Client: My target is a bacterial mannose-1-phosphate guanyltransferase: MQAIILAGGKGTRLKPFTTNFPKPLVPVDDTPILEIVLRQLKYYGFTEIILAVNHLAEIIMAFFGHGEKLGMNITYSLEDQPLGTAGPLSLIQNLHENFLVMNGDTLTTINYKQLFDYHVQQHNDVTISVYKKEVKIDLGVLETEGPRFQRYIEKPTYYFEVSMGIYVFHKEMIQNIPLGAYMDMPDLISKLHCLNKQVRCFRGEYYWLDIGRIEDYEKATDLFQERREQFLPSPVS

My starting design is an 81-residue minibinder: SMSDEEERERLRELREEYREEVEEAEREGGEGDDHIRENLEILLDLIDEFADDPRFWRWLLRILEPILAVVRERRRRRRRR

Folding the sequences together gives this model.
């Protein structure tokens, strides 16, 4: 199975790292987040990896090489300007019929094999991985009708289905990205939906953690340490 | 244990080795080396900021050694041609 990992772009949001440091090398515990992702992908049978990188990614390339230490085949697609979250796919040669696309800084316990098999078995053109996100408003929320008070909702919890930034594509969908053009994934997905392509959602029970904020980073590190086997399962005991 | 103290000393040594690689990249100067020098300087900044941070110094050592080895091997190959 083939996976495309988006490892280019802006610097990290996580203080105390500088804005130019590659986010995929930010540690969870003492391990680069991209290394965790690659080990997960290998476990689930993704052995052909393409890293989409920019000129700031020479550190990534020096660290991962061609994937020999991980028992993977890693190749690189270099972009010389920002192309968004979908645009880099237009530069990639030798796409498999179906392939995974994801960011290189994702901490999750999703089963990538089940995701990929769902996509193929359902004959989807695109499959979007979905997370049920809890949002707590630590305030009194008001319902109004114009200027009139209607209801007071104290500290409500809301739930939203959000994109995890993890997708499976049929390769023909990439024809909808102009070569070398800037395009973000929401725009591509919306375009494909308007073209009546089979765009479906994959749901499940898994962790998905944002490492972009310091307080969330420590929570993610603690959870990774506690649930290490769920993040990095062993193939044989 | 003694291995932690030795690893932290290695990290201090790596700071000087990375500084030398930045200087070497500057001496080789030219359009092709601007990105490598900038990336090495980012790693120096990380060492300066985090070498004494108990959350990050093991991770720094883990990433710095392999990257330095690749940078040096690539330089050796260019010079032997």

Where do they meet?

Consultant: The binder's second and third helices cover a largely hydrophobic site. The target offers Pro16, Phe17, Phe21, Pro27 and Pro32 from loops and Ile59, Ala62 and Phe63 from a helix, bordered by the acidic Asp30, Glu35 and Glu58. Every structure and binding outcome here comes from prediction rather than measurement. Each variant is built on and compared with the best design so far, the incumbent.

Client: What does Glu49 to Met do in the second helix?

Consultant: Predicted affinity stays about the same, so the starting design remains the incumbent. Methionine rests against target Pro16, which glutamate only grazes, but the closer contact brings no evident benefit.

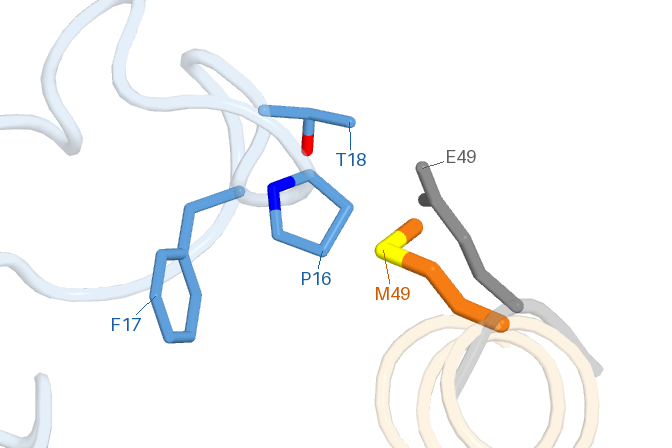
Glu49 to Met beside target Pro16, Phe17 and Thr18, with the old side chain gray, the new one orange and target residues blue. In every panel, a dashed line is a polar contact in that particular model; the text follows the consensus of the predictions, so the two can differ.

Client: And Leu43 to Tyr and Glu49 to Trp, with Arg74 to Leu in the third helix?

Consultant: Predicted affinity decreases sharply. Tyr43 keeps leucine's contact with target Ile59 and adds Phe21, Trp49 meets target Pro16, and position 74 has no stable partner either way. Elsewhere, binder Phe56 loses target Phe17. The larger rings may disturb the fit, but no substitution can be blamed individually.

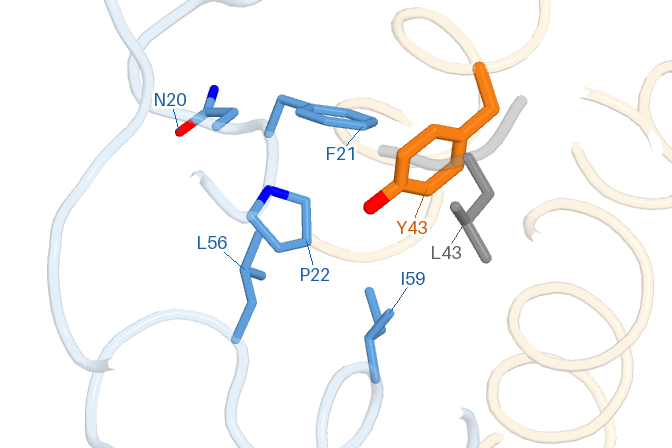
Leu43 to Tyr near target Phe21, Pro22 and Ile59.

Client: What about Asn39 to Phe, in the second helix?

Consultant: It decreases predicted affinity. The ring keeps asparagine's contact with target Ile59 and adds Pro22 and Leu56. However, binder Leu43 and Ile67 lose their hold on the target helix, suggesting that bulk here displaces useful packing.

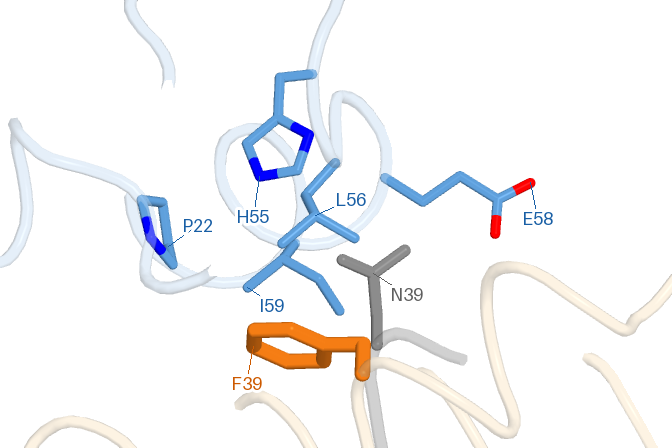
Asn39 to Phe among target Pro22, Leu56 and Ile59.

Client: Suppose Glu49 to Leu comes with Phe56 to Val and Val70 to Leu in the third helix?

Consultant: The decrease in predicted affinity is large, and the binder cannot be placed reliably. In the incumbent, Phe56 touches target Pro16, Phe17, Pro27 and Tyr217, while Val70 meets target Ala62. Losing that broad aromatic contact is a plausible cause, though the other substitutions may contribute.

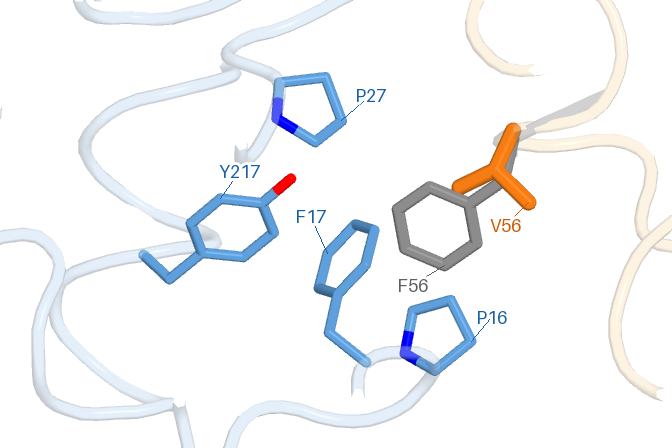
Phe56 to Val with target Pro16, Phe17, Pro27 and Tyr217.

Client: How about Glu26 to Ile, Asn39 to Ala and Trp59 to Phe, one in each helix?

Consultant: Together they decrease predicted affinity greatly. Binder position 26 has no lasting contact before or after, and Ala39 lets go of target Ile59. Phe59 keeps much of tryptophan's packing but loses target Phe21 and the hydrogen bond to the Leu25 backbone. Phenylalanine lacks the ring NH for that bond, which may explain part of the loss.

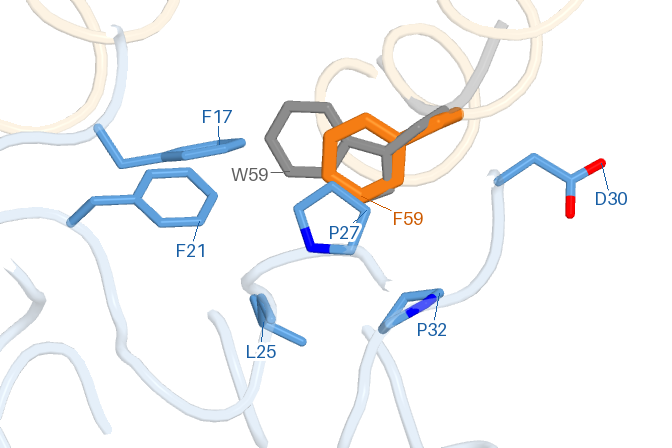
Trp59 to Phe among target Phe17, Phe21, Leu25 and Pro27.

Client: What happens with Arg62 to Tyr, in the third helix?

Consultant: Predicted affinity increases, and this variant becomes the incumbent. Arginine forms a salt bridge with target Glu35 and hydrogen bonds to Thr31 and the Asp30 backbone. Tyrosine instead lies against target Pro32, Glu35 and Phe63 and hydrogen bonds to Glu35 and Lys69. A ring with a polar tip seems well suited to this boundary between hydrophobic and charged surface.

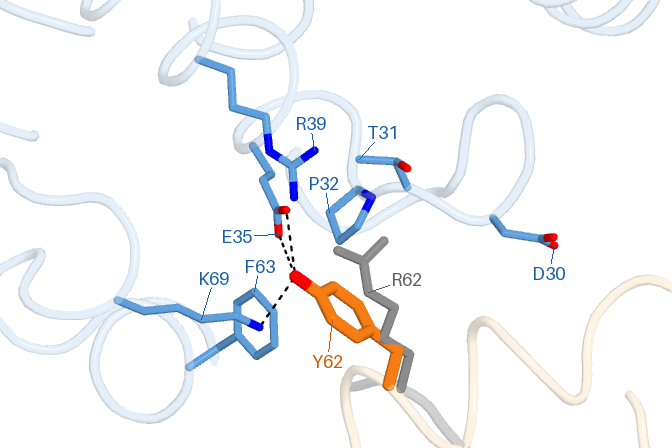
Arg62 to Tyr among target Pro32, Glu35, Phe63 and Lys69.

Client: With Tyr62 in place, what does Arg74 to Lys do?

Consultant: Predicted affinity holds level, and the incumbent stays. Neither side chain, late in the third helix, steadily engages the target. Binder Tyr62 loses its bond to target Lys69, so that bond appears dispensable.

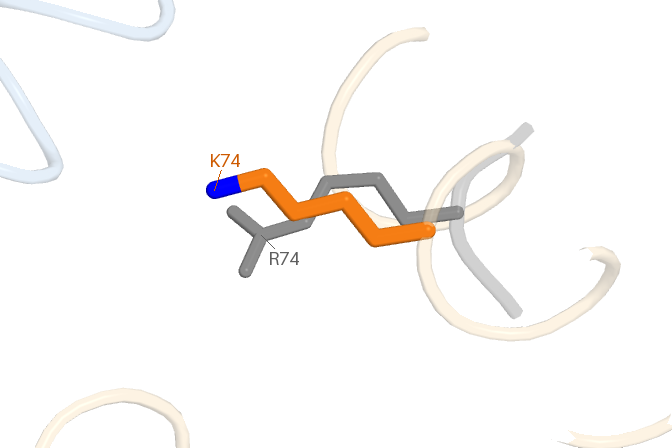
Arg74 to Lys, with no target residue close enough to draw.

Client: And Ala51 to Leu, in the loop between the second and third helices?

Consultant: There is little change in predicted affinity, so alanine stays. Neither residue has a stable target contact. Binder Glu49 gains hydrogen bonds to target Thr19, while binder Asn39 loses one that the incumbent makes to target Glu58.

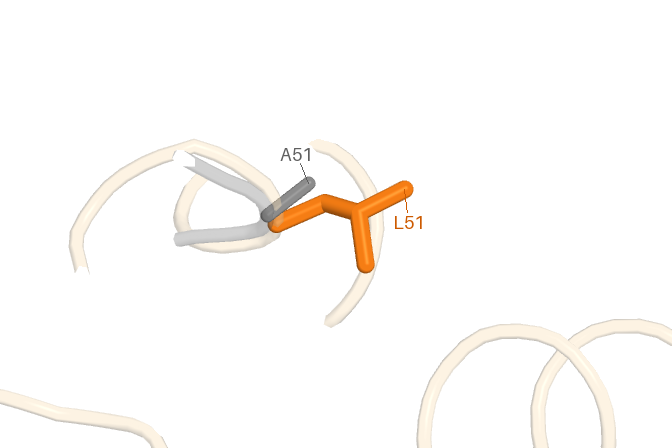
Ala51 to Leu, with no target residue within drawing range.

Client: What about Trp57 to Tyr, in the third helix?

Consultant: The variant roughly ties in predicted affinity and is not kept. Neither ring makes a lasting target contact. The bond from binder Tyr62 to target Lys69 again disappears without apparent cost.

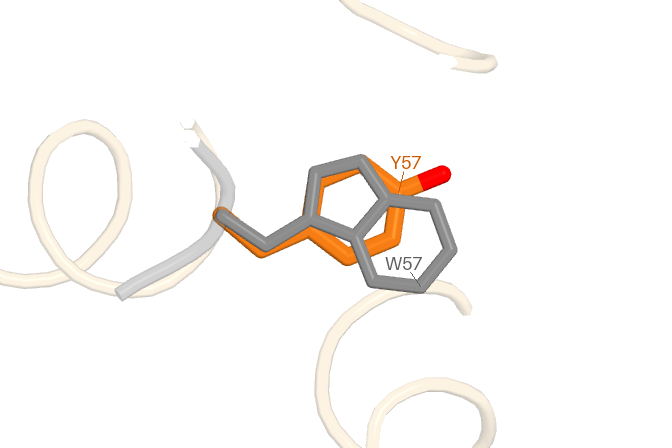
Trp57 to Tyr, with no target residue near enough to show.

Client: How do Asn39 to His, Phe56 to Val and Trp59 to Glu fare together?

Consultant: Predicted affinity decreases steeply, and the binder sits differently. Position 39 moves from target Glu58 and Ile59 to Asp30, Thr31, Pro32 and Glu35. Positions 56 and 59 leave the target's Phe17 and Pro27, with valine just brushing target Glu58 and glutamate meeting target Leu56. Removing both rings probably unseats the binder, although the three effects cannot be separated.

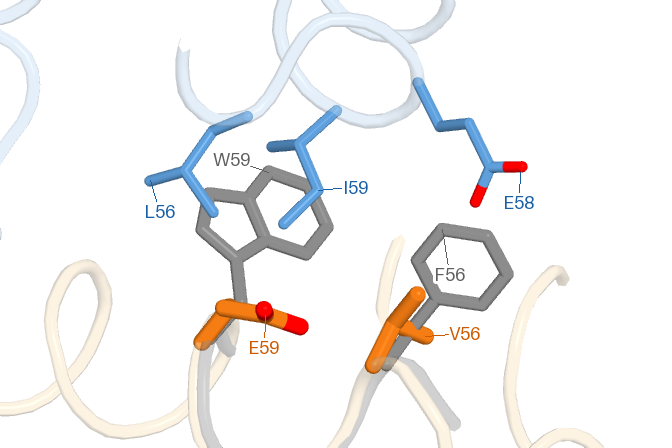
Trp59 to Glu and Phe56 to Val near target Leu56, Glu58 and Ile59, with the old binder laid onto the variant's pose.

Client: What does Leu43 to Lys do alone?

Consultant: It causes a large decrease in predicted affinity, leaving no trustworthy binding arrangement. Leucine sits against target Ile59, and lysine would presumably bring a charge onto that hydrophobic surface, where shedding water is costly.

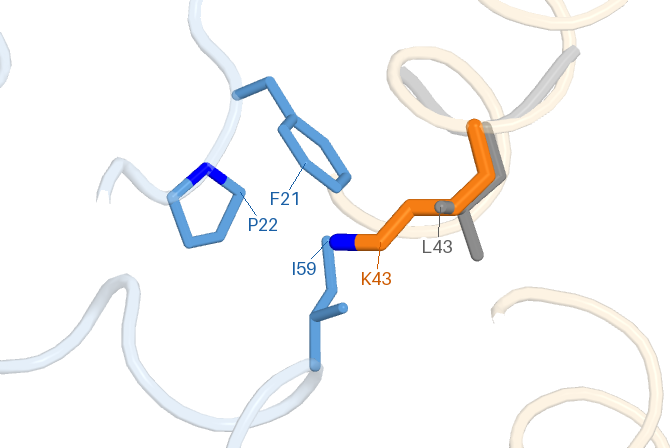
Leu43 to Lys near target Phe21, Pro22 and Ile59, with the variant laid onto the incumbent's pose.

Client: And Leu43 to Ile, Leu46 to Tyr and Phe50 to Tyr, all in the second helix?

Consultant: Predicted affinity decreases. Position 43 still touches target Ile59, position 46 target Phe21, and position 50 target Pro16 and Phe17. The tyrosines add backbone hydrogen bonds along the target loop from Pro16 to Phe21, but binder Ile63 loses target Phe21. The new bonds may not repay the cost of burying hydroxyls, or isoleucine's shape may fit less well.

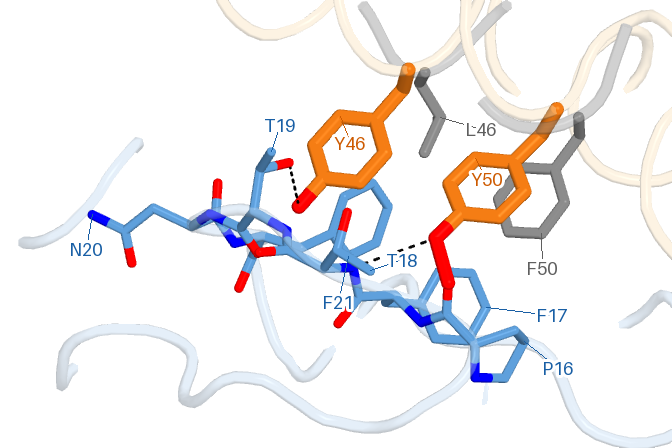
Leu46 to Tyr and Phe50 to Tyr along target Pro16 through Phe21.

Client: What about Leu46 to Glu, with Phe56 to Arg and Pro66 to Ala in the third helix?

Consultant: This combination decreases predicted affinity heavily, and its placement is uncertain. In the incumbent, Leu46 covers target Phe21, Phe56 covers target Pro16, Phe17 and Pro27, and Pro66 meets target Phe63. Charges likely suit those nonpolar partners poorly, though losing proline could matter too.

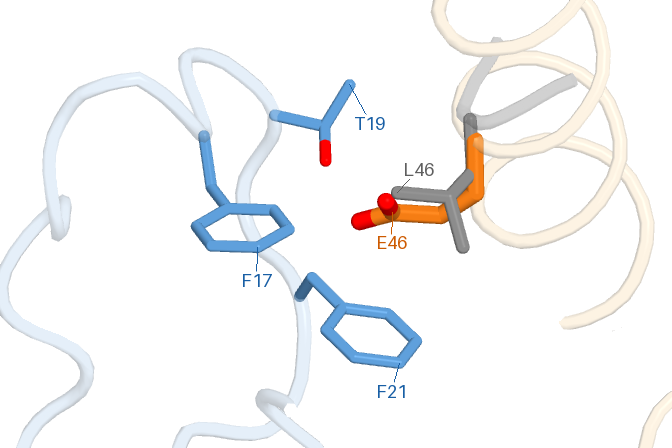
Leu46 to Glu near target Phe17, Thr19 and Phe21, with the variant laid onto the incumbent's pose.

Client: What comes of His35 to Arg and Glu49 to Gln in the second helix, with Val71 to Phe in the third?

Consultant: Predicted affinity increases, and all three join Tyr62 in the incumbent. Arg35 forms a salt bridge with target Glu58, which histidine only skims. Gln49 keeps a hydrogen bond to target Thr18, touches Phe17 and bonds to the Pro16 backbone, since its amide can donate where glutamate cannot. Phe71 grazes target Glu58, whereas valine has no regular partner. The polar gains offer a plausible explanation, but no variant isolates them.

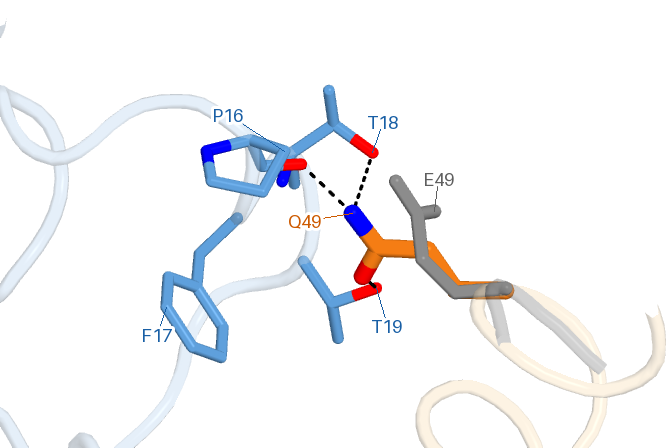
Glu49 to Gln beside target Pro16, Phe17, Thr18 and Thr19.

Client: And Asn39 to Ala by itself?

Consultant: Predicted affinity is essentially unchanged, so asparagine stays. Both residues touch target Ile59, suggesting that a small side chain suffices. This shifts suspicion toward Trp59 to Phe in the earlier variant containing Ala39, although the surrounding sequence differs.

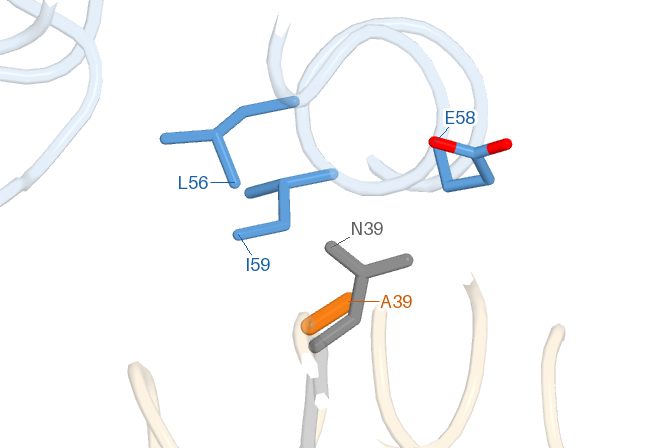
Asn39 to Ala beside target Leu56, Glu58 and Ile59.

Client: Which design is best overall?

Consultant: The one carrying His35 to Arg, Glu49 to Gln, Arg62 to Tyr and Val71 to Phe. Its predicted affinity is far above the starting design's, and its interface is modelled with confidence.

Its sequence is: SMSDEEERERLRELREEYREEVEEAEREGGEGDDRIRENLEILLDLIDQFADDPRFWRWLLYILEPILAVFRERRRRRRRR

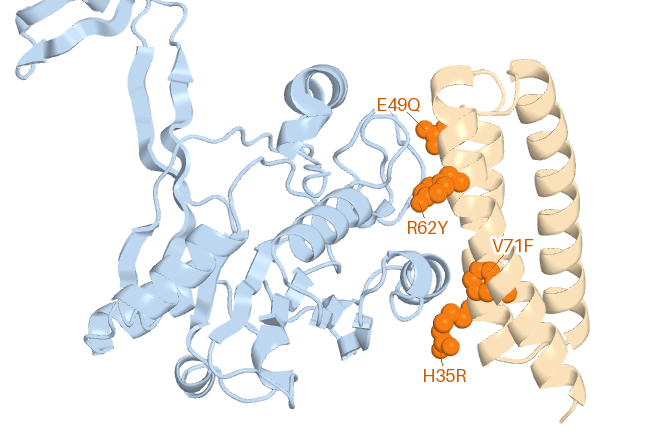
The final complex, with the target pale blue, the binder pale orange and side chains that differ from the start as orange spheres.

Client: What does this target want from a binder?

Consultant: The predictions favor a hydrophobic center with matched polar edges. Binder Phe50, Phe56 and Trp59 lay aromatic rings on the target's proline and phenylalanine loops, with tryptophan also bonding to the backbone. Binder Leu43, Leu46, Ile63, Pro66, Ile67 and Val70 supply nonpolar cover for target Phe21, Ile59, Ala62 and Phe63. Of these binder positions, only Leu43 is changed alone, so the rest depend on contacts or combined substitutions for support.

At the edges, the predictions favor tyrosine at binder position 62 and, as a group, Arg35 facing target Glu58, Gln49 donating to the target backbone, and Phe71. They favor keeping binder position 39 small, and show no gain from the single substitutions at 51, 57 and 74. They argue against putting charge in the hydrophobic center, shrinking its aromatic rings, or adding bulk and hydrogen bonds at the expense of existing packing.